Mutating an antibody Fv against an anti-sigma factor antagonist

Target, a bacterial anti-sigma factor antagonist: MKIKSRIDESIAILEIEGSLSSEEKLIFEKEINQYVEKKLNLVLDLSKVTFIDSTTLGSLVKYYSIYRKENKHILMASINRQIYDVFQLTGIAKQIQIFDSTQKAIDFIRGS

Starting Fv: VH: QVQLVQSGAEVKKPGSSVKVSCKASGYTFTVIPIHWVRQAPGQGLEWIGYIDPRNGNTEYNQKFKDKATITADESTNTAYMELSSLRSEDTAVYYCARGLQPLDYWGQGTLVTVSS VL: DIQMTQSPSTLSASVGDRVTITCSASSSIYLLHWYQQKPGKAPKLLIYTVDFLESGVPARFSGSGSGTEFTLTISSLQPDDFATYYCHQSDDSEQTFGQGTKVEVK

Computed backbone of the complex, before any changes:
């Protein structure tokens, strides 16, 4: 798993590549926690994510609850069909907003 | 229609073991963990643990770590919980449930009675 | 592990009453869920992630709270609502339930 991060005018953008599995959960959470601490809205670009397991899906739901409590956004962008189907099947799409592109997610944050 | 169907009631002697099954249908078995929850007579719910059926990873309540073994068979869409070294205080209804975070669907429960 | 304490343990109420059940966590949590259980039946999910209503659950049920203090509210109690209610945290790798609150006929 590789993570590239940047900040675009007070929005953190994490570009994630590869597998989001339980073995990589600590690295993933460490990266997100720094932006939680900075109180920045977060966009996860999942365009290069190939796999996500139940433990990591559970972490996303927890981060959604954290961000919502702080009146901040955590948004998903650019997921492929297979990952989208997992989000639908598990019910995550009922809570976490998913955008076709990172730019659309950024635009959503800036228009709110 | 999501359904979890558990094996029937068991009567066991102290010191023996029991294996309860939970057959899942109506969804892709591997994408959502199966949890086990116990309820002793007249008591509340206790979480035992879960299994991720995709990779076999488990988490347990420390109270049950040496008592319960949770497994899954992807080929039959079935989760199992084995209880070892049974004692009278293990008498309870045992539920399976699925859930990523909330437990949204539950099995009907399996009564395990441990008596001499 | 995170201990969950419900209050009250038993609540006597009449049809039409506003019912409030509280759940206290021993440390701050984000993932709190509510279940209803009737005698001889499996628990049924009502509310997930503090305040999301599960599909098919009547709108008279609602959840609220944050940090260590959470509430399940039934705005106008119906005959079908006499049951035992449990809170459940899934924040920690070791998950826990509250001890339950029995809502019974006054």
């Amino acid at each position: 798993m590789k993570i590239k991060s940047r900040i675009d005018e007070s929005i953190a953008i994490l570009e994630i590549e590869g597998s989001l599995s339980s073995e990589e959960k600590l690295i993933f959470e460490k990266e997100i926690n720094q932006y939680v601490e900075k109180k920045l809205n977060l966009v996860l670009d999942l365009s290069k994510v190939t796999f996500i397991d139940s433990t990591t899906l559970g972490s996303l739901v927890k981060y959604y609850s954290i961000y919502r409590k702080e009146n901040k956004h955590i948004l998903m962008a650019s997921i492929n069909r297979q990952i989208y189907d997992v989000f639908q099947l598990t019910g995550i799409a009922k809570q976490i907003q998913i955008f076709d592109s990172t730019q659309k997610a950024i635009d959503f944050i800036r228009g709110s | 229609q999501v359904q979890l169907v558990q094996s029937g009631a068991e009567v066991k002697k102290p010191g023996s073991s029991v294996k309860v099954s939970c057959k899942a249908s109506g969804y892709t078995f591997t994408v959502i963990p199966i949890h086990w929850v116990r309820q002793a007579p007249g008591q509340g719910l206790e979480w035992i643990g879960y299994i991720d059926p995709r990779n076999g990873n488990t988490e347990y309540n420390q109270k049950f770590k040496d008592k319960a073994t949770i497994t899954a068979d992807e080929s039959t869409n079935t989760a199992y919980m084995e209880l070892s070294s049974l004692r009278s205080e293990d008498t309870a209804v045992y539920y399976c449930a699925r859930g990523l975070q909330p437990l949204d669907y539950w099995g009907q429960g399996t009564l395990v009675t441990v008596s001499s | 592990d995170i201990q969950m304490t419900q209050s009250p343990s038993t609540l006597s109420a009449s049809v039409g009453d506003r019912v409030t059940i509280t759940c206290s966590a021993s440390s701050s949590i984000y993932l709190l869920h509510w279940y209803q259980q009737k005698p001889g039946k499996a628990p049924k999910l009502l509310i997930y992630t503090v305040d999301f209503l599960e599909s098919g659950v009547p709108a008279r049920f609602s959840g609220s709270g944050s940090g260590t203090e959470f509430t399940l509210t039934i705005s106008s109690l119906q005959p079908d609502d006499f049951a035992t209610y449990y809170c459940h945290q899934s924040d920690d790798s070791e998950q826990t339930f509250g001890q339950g609150t029995k809502v019974e006929v006054k």

The site was mostly helical, covering target residues from Ser54 to Lys69 and from Leu89 to Gln95, with loop residues Phe51 and Asp53 alongside. VH faced the largely nonpolar part around Leu57, Leu89 and Ile92, while VL faced Lys62, Arg68, Lys69 and their neighbors. Numbering is sequential along each chain, and residues without a VH or VL label are the target's. All structures and binding outcomes were predicted by computation, and none was measured.

The first design carried VL F52W and was predicted to bind far worse than the start. In CDR-L2, VL Phe52 had rested against Tyr64, Arg68 and Gln95. The mutant could not be placed reliably, perhaps because the larger indole did not fit among them.

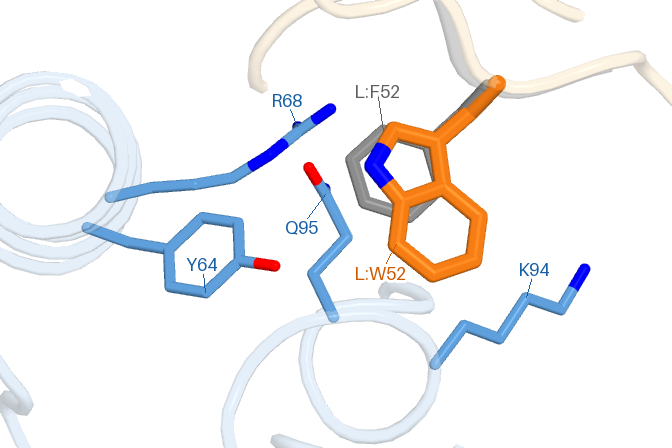
VL F52W laid onto the earlier pose near target Tyr64, Arg68 and Gln95, with the old side chain gray, the new one orange and target residues blue. Throughout, dashed lines are the polar contacts of just the one model drawn; the text counts only contacts that most of the models share.

With VL Y30D, the modelled complex weakened. VL Tyr30 of CDR-L1 had lain across Ser65, Ile66 and Lys69, its backbone hydrogen-bonded to Ser65. The new pose was uncertain. Aspartate could in principle pair with Lys69, but the ring's broad surface probably mattered more.

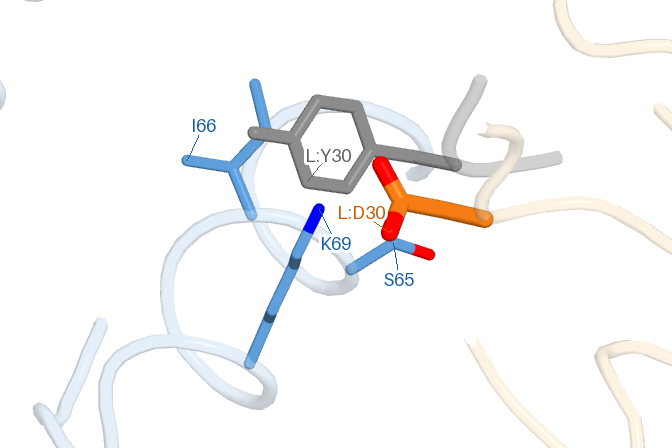
VL Y30D with target Ser65, Ile66 and Lys69.

Introduced into the framework, VL Y48T left predicted binding about the same and was not kept. Threonine gave up the tyrosine's contact with Gln95. The hydrogen bonds from VL Tyr30 to Ser65 and VL Thr49 to Gln95 also disappeared, as did the VL Ser66 contact with Lys69, suggesting that these were individually dispensable.

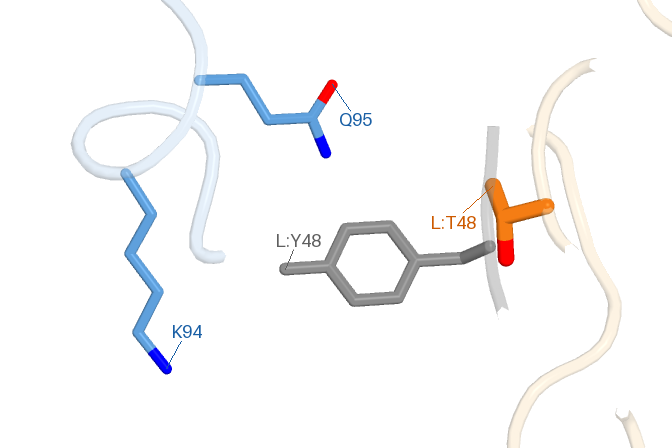
VL Y48T with target Lys94 and Gln95.

The VH T28Y/V31S design was predicted to bind worse than the start. In CDR-H1, VH Val31 had sat against Leu89, which VH Thr28 only grazed. No dependable pose emerged. Serine offers a leucine less nonpolar surface and tyrosine adds bulk, but the two effects could not be separated.

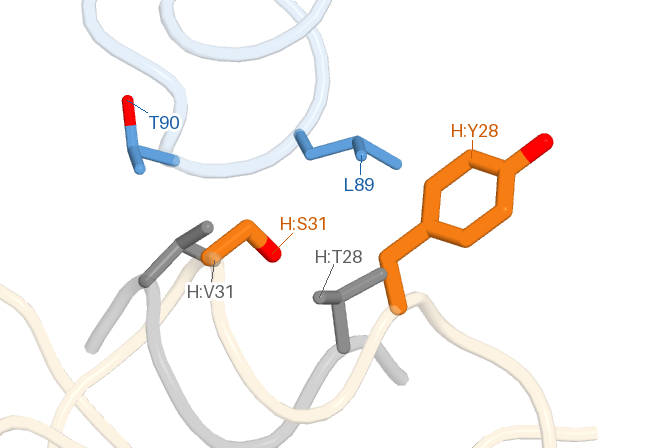
VH T28Y/V31S with target Leu89 and Thr90.

With VL V50I, the computed complex strengthened greatly, and this became the best design so far. VL Val50 of CDR-L2 had made no consistent contact with the target, and isoleucine merely brushed Ser65. So small a contact did not explain the gain. The extra carbon may have steadied the loop bearing VL Asp51, which formed a salt bridge with Arg68.

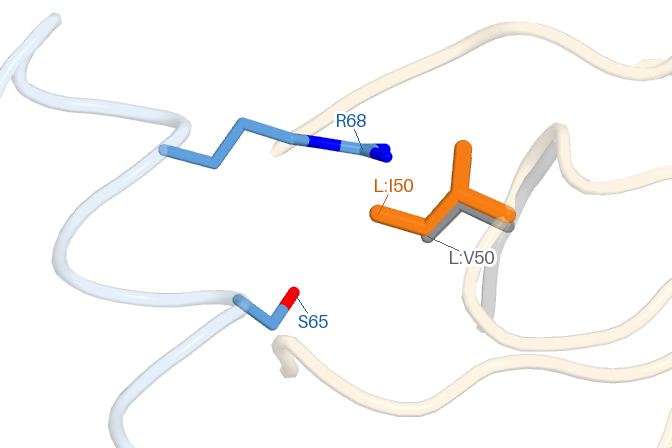
VL V50I with target Ser65 and Arg68.

Added to the best design so far, VL D91E sharply loosened predicted binding. VL Asp91 in CDR-L3 had held Lys62 through a salt bridge and a backbone hydrogen bond, whereas the mutant's placement was unreliable. Since the charge was unchanged, the added methylene probably put the carboxylate in an unsuitable position.

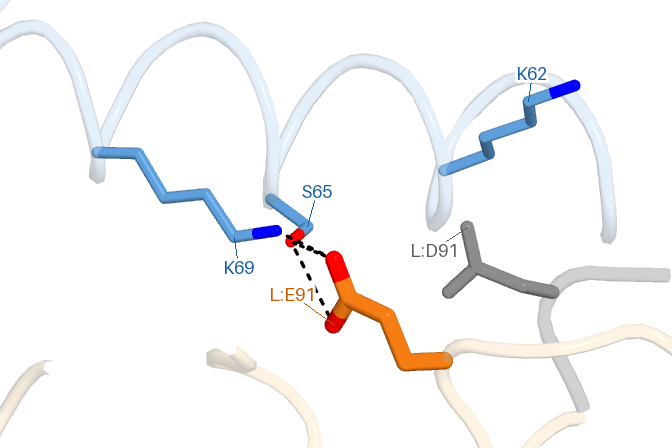
VL D91E with target Lys62, Ser65 and Lys69.

The design combining VH L100G with VL F52W was predicted to bind far worse than the best design so far. Its pose was unresolved. Glycine removed the CDR-H3 side chain that had nestled among Ser54, Leu57, Gly58 and Ile92. However, the tryptophan beside Tyr64, Arg68 and Gln95 had already been very costly alone, so the glycine's share was unknown.

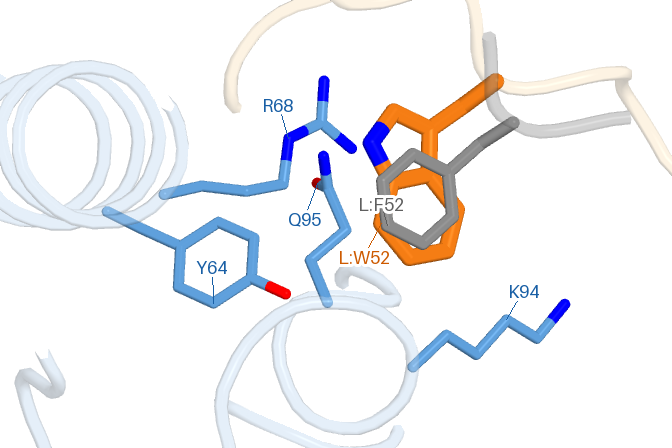
VL F52W with target Tyr64, Arg68, Lys94 and Gln95.

On introducing VL L31F, the modelled complex weakened severely. VL Leu31 of CDR-L1 had fitted against Val61 and Lys62, and the mutant had no trustworthy pose. Phenylalanine is also hydrophobic, so its larger, rigid ring was the likely problem this close to the helix.

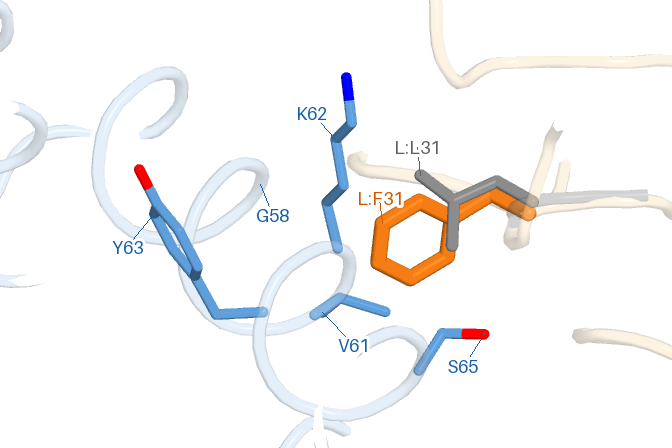
VL L31F laid onto the earlier pose near target Gly58, Val61 and Lys62.

Together, VH T28L and VL T49R loosened predicted binding. VH Leu28 only skimmed Leu89, as threonine had. VL Arg49 kept the hydrogen bond to Gln95 and reached Val61. Elsewhere, VH Asp52 gained a hydrogen bond to the Ser54 backbone, VH Asn55 gained one to Asp53, and VH Leu100 met Thr90. Meanwhile, VH Ile32 left Thr90, and VH Gln101 stopped resting against Gly58 and Val61. The arginine may have displaced that glutamine, though neither mutation was tried alone.

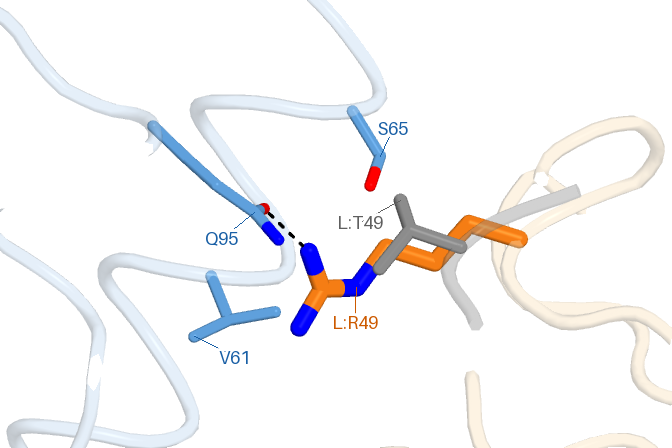
VL T49R with target Val61, Ser65 and Gln95.

The design with VH L100G and VL L31E was predicted to bind far worse than the best design so far, and its position on the target was uncertain. It lacked both the VH leucine beside Leu57 and Ile92 and the VL leucine beside Val61 and Lys62. Glutamate might complement Lys62 but is a poor neighbor for Val61. Either mutation could have caused the drop.

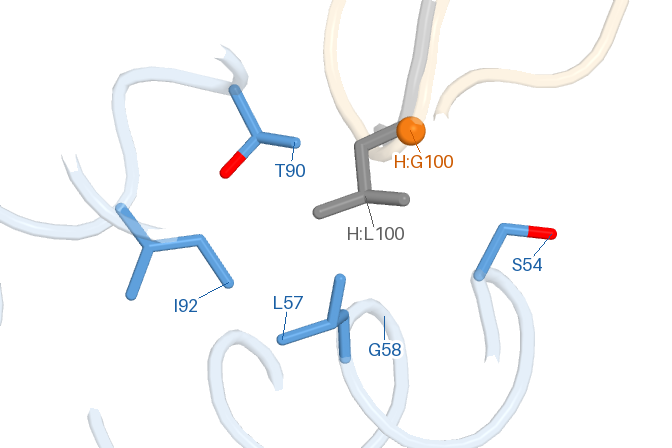
VH L100G laid onto the earlier pose near target Leu57, Gly58 and Ile92.

With VH V31G/L100I, the computed complex held about as well as before, and the pair was not adopted. VH Gly31 had only glancing contact with Ser54, Leu89 and Thr90, where valine had leaned on Leu89. VH Ile100 stayed against Ser54 and Leu57 but exchanged Gly58 and Ile92 for Thr90. Both mutations might have been neutral, or one might have offset the other.

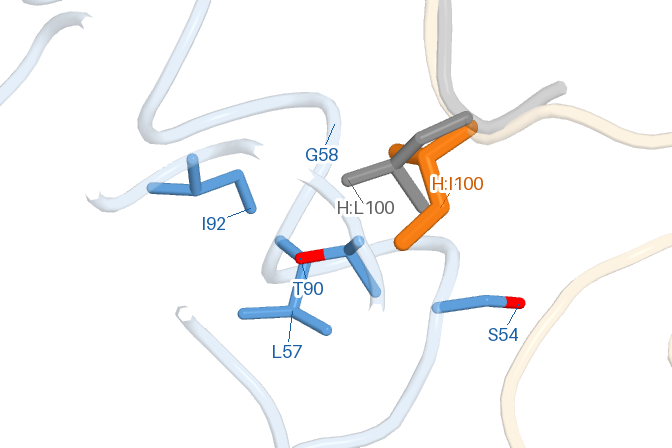
VH L100I with target Ser54, Leu57, Gly58, Thr90 and Ile92.

Placed in CDR-H3, VH Q101I greatly loosened predicted binding. VH Gln101 had lain against Gly58 and Val61 and hydrogen-bonded to the Gly58 backbone. No reliable pose remained. Isoleucine has no polar group in its side chain, and its branched bulk may have sat badly against the helix.

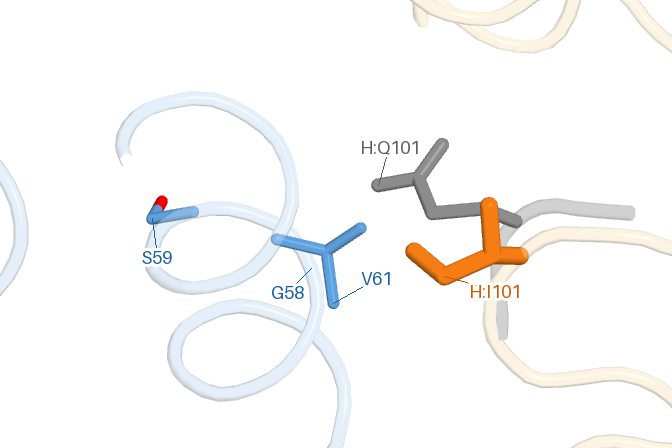
VH Q101I with target Gly58, Ser59 and Val61.

The design with VH L100I alone was predicted to bind better and became the best design so far. Isoleucine again kept Ser54 and Leu57 and traded Gly58 and Ile92 for Thr90, while VH Arg54 in CDR-H2 gained a salt bridge with target Asp53. Branching nearer the backbone may have seated VH more favorably. The result also implied that VH V31G had cancelled this benefit earlier, probably by giving up contact with Leu89.

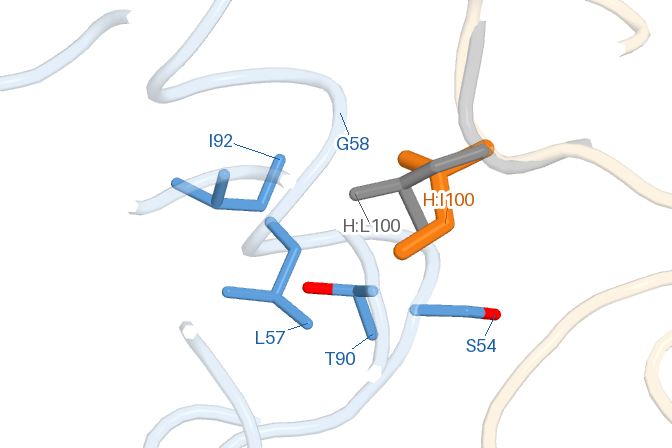
VH L100I with target Ser54, Leu57, Gly58, Thr90 and Ile92.

Owing to VL F52Q, the modelled complex weakened greatly. Glutamine did not keep the ring's contacts with Tyr64, Arg68 and Gln95, and the Fv shifted. VH Ile100 left Ser54 and VH Gln101 left Gly58. New hydrogen bonds from VH Asp52 to Thr55 and VH Asn55 to Ser22, and a salt bridge from VH Arg54 to Glu23, did not compensate. With tryptophan also disfavored, this spot appeared to need a ring of phenylalanine's size.

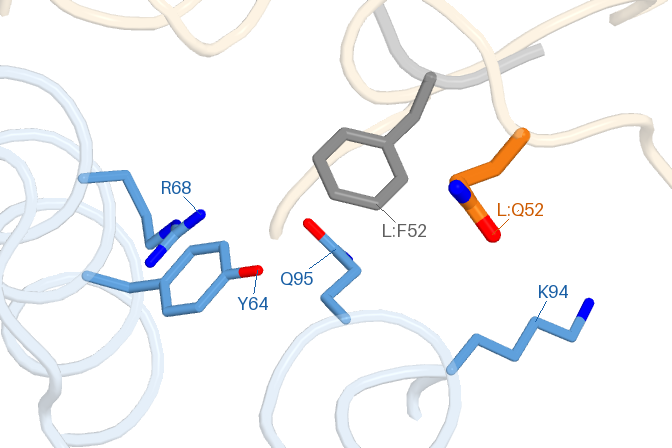
VL F52Q with target Tyr64, Arg68, Lys94 and Gln95.

Built into the best design so far, VH V31L/Q101T tightened predicted binding, and both mutations were kept. VH Leu31 extended the valine's contact with Leu89 to include Thr90. VH Thr101 stayed against Val61 but gave up Gly58, including the hydrogen bond. That bond was therefore not indispensable, and isoleucine's earlier cost may have come from its greater size or lack of polarity. Neither mutation could be credited separately.

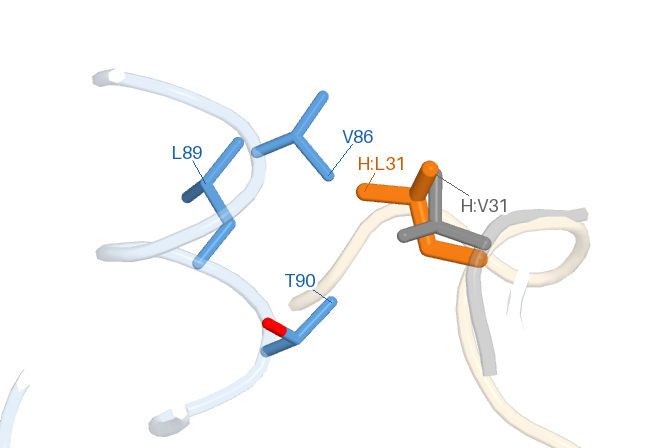
VH V31L with target Val86, Leu89 and Thr90.

The best design overall carried VH V31L/L100I/Q101T and VL V50I. It was predicted to bind far better than the start, with a confidently modelled interface.

Final Fv: VH: QVQLVQSGAEVKKPGSSVKVSCKASGYTFTLIPIHWVRQAPGQGLEWIGYIDPRNGNTEYNQKFKDKATITADESTNTAYMELSSLRSEDTAVYYCARGITPLDYWGQGTLVTVSS VL: DIQMTQSPSTLSASVGDRVTITCSASSSIYLLHWYQQKPGKAPKLLIYTIDFLESGVPARFSGSGSGTEFTLTISSLQPDDFATYYCHQSDDSEQTFGQGTKVEVK

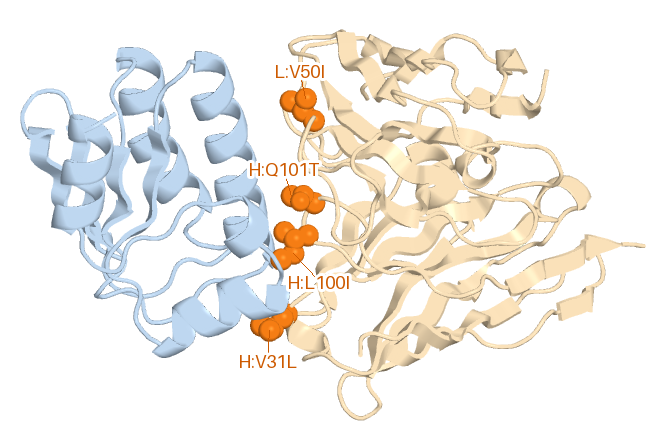
The final complex, with the target pale blue, the binder pale orange and side chains that differ from the start as orange spheres.

On the VH side, the predictions favored aliphatic side chains: isoleucine at VH 100 against Ser54, Leu57 and Thr90, and leucine at VH 31 against Leu89 and Thr90, tried only together with a small, polar threonine at VH 101 beside Val61. On the VL side, they favored phenylalanine at VL 52 among Tyr64, Arg68 and Gln95, tyrosine at VL 30 along Ser65, Ile66 and Lys69, leucine at VL 31 against Val61, and the short aspartate at VL 91 for Lys62. Isoleucine was strongly preferred to valine at VL 50 despite little direct contact, whereas VL 48 tolerated threonine. The salt bridges from VL Asp51 to Arg68 and VH Arg54 to Asp53 were present in the final model, but neither residue was varied.

The predictions argued against enlarging the side chains at VL 31, 52 and 91, replacing the rings at VL 30 and 52 with polar groups, and putting isoleucine at VH 101. Less directly, they discouraged shrinking VH 31 or VH 100. This site appeared to reward closely fitted side chains, and keeping the same charge or hydrophobic character was not enough when the shape changed.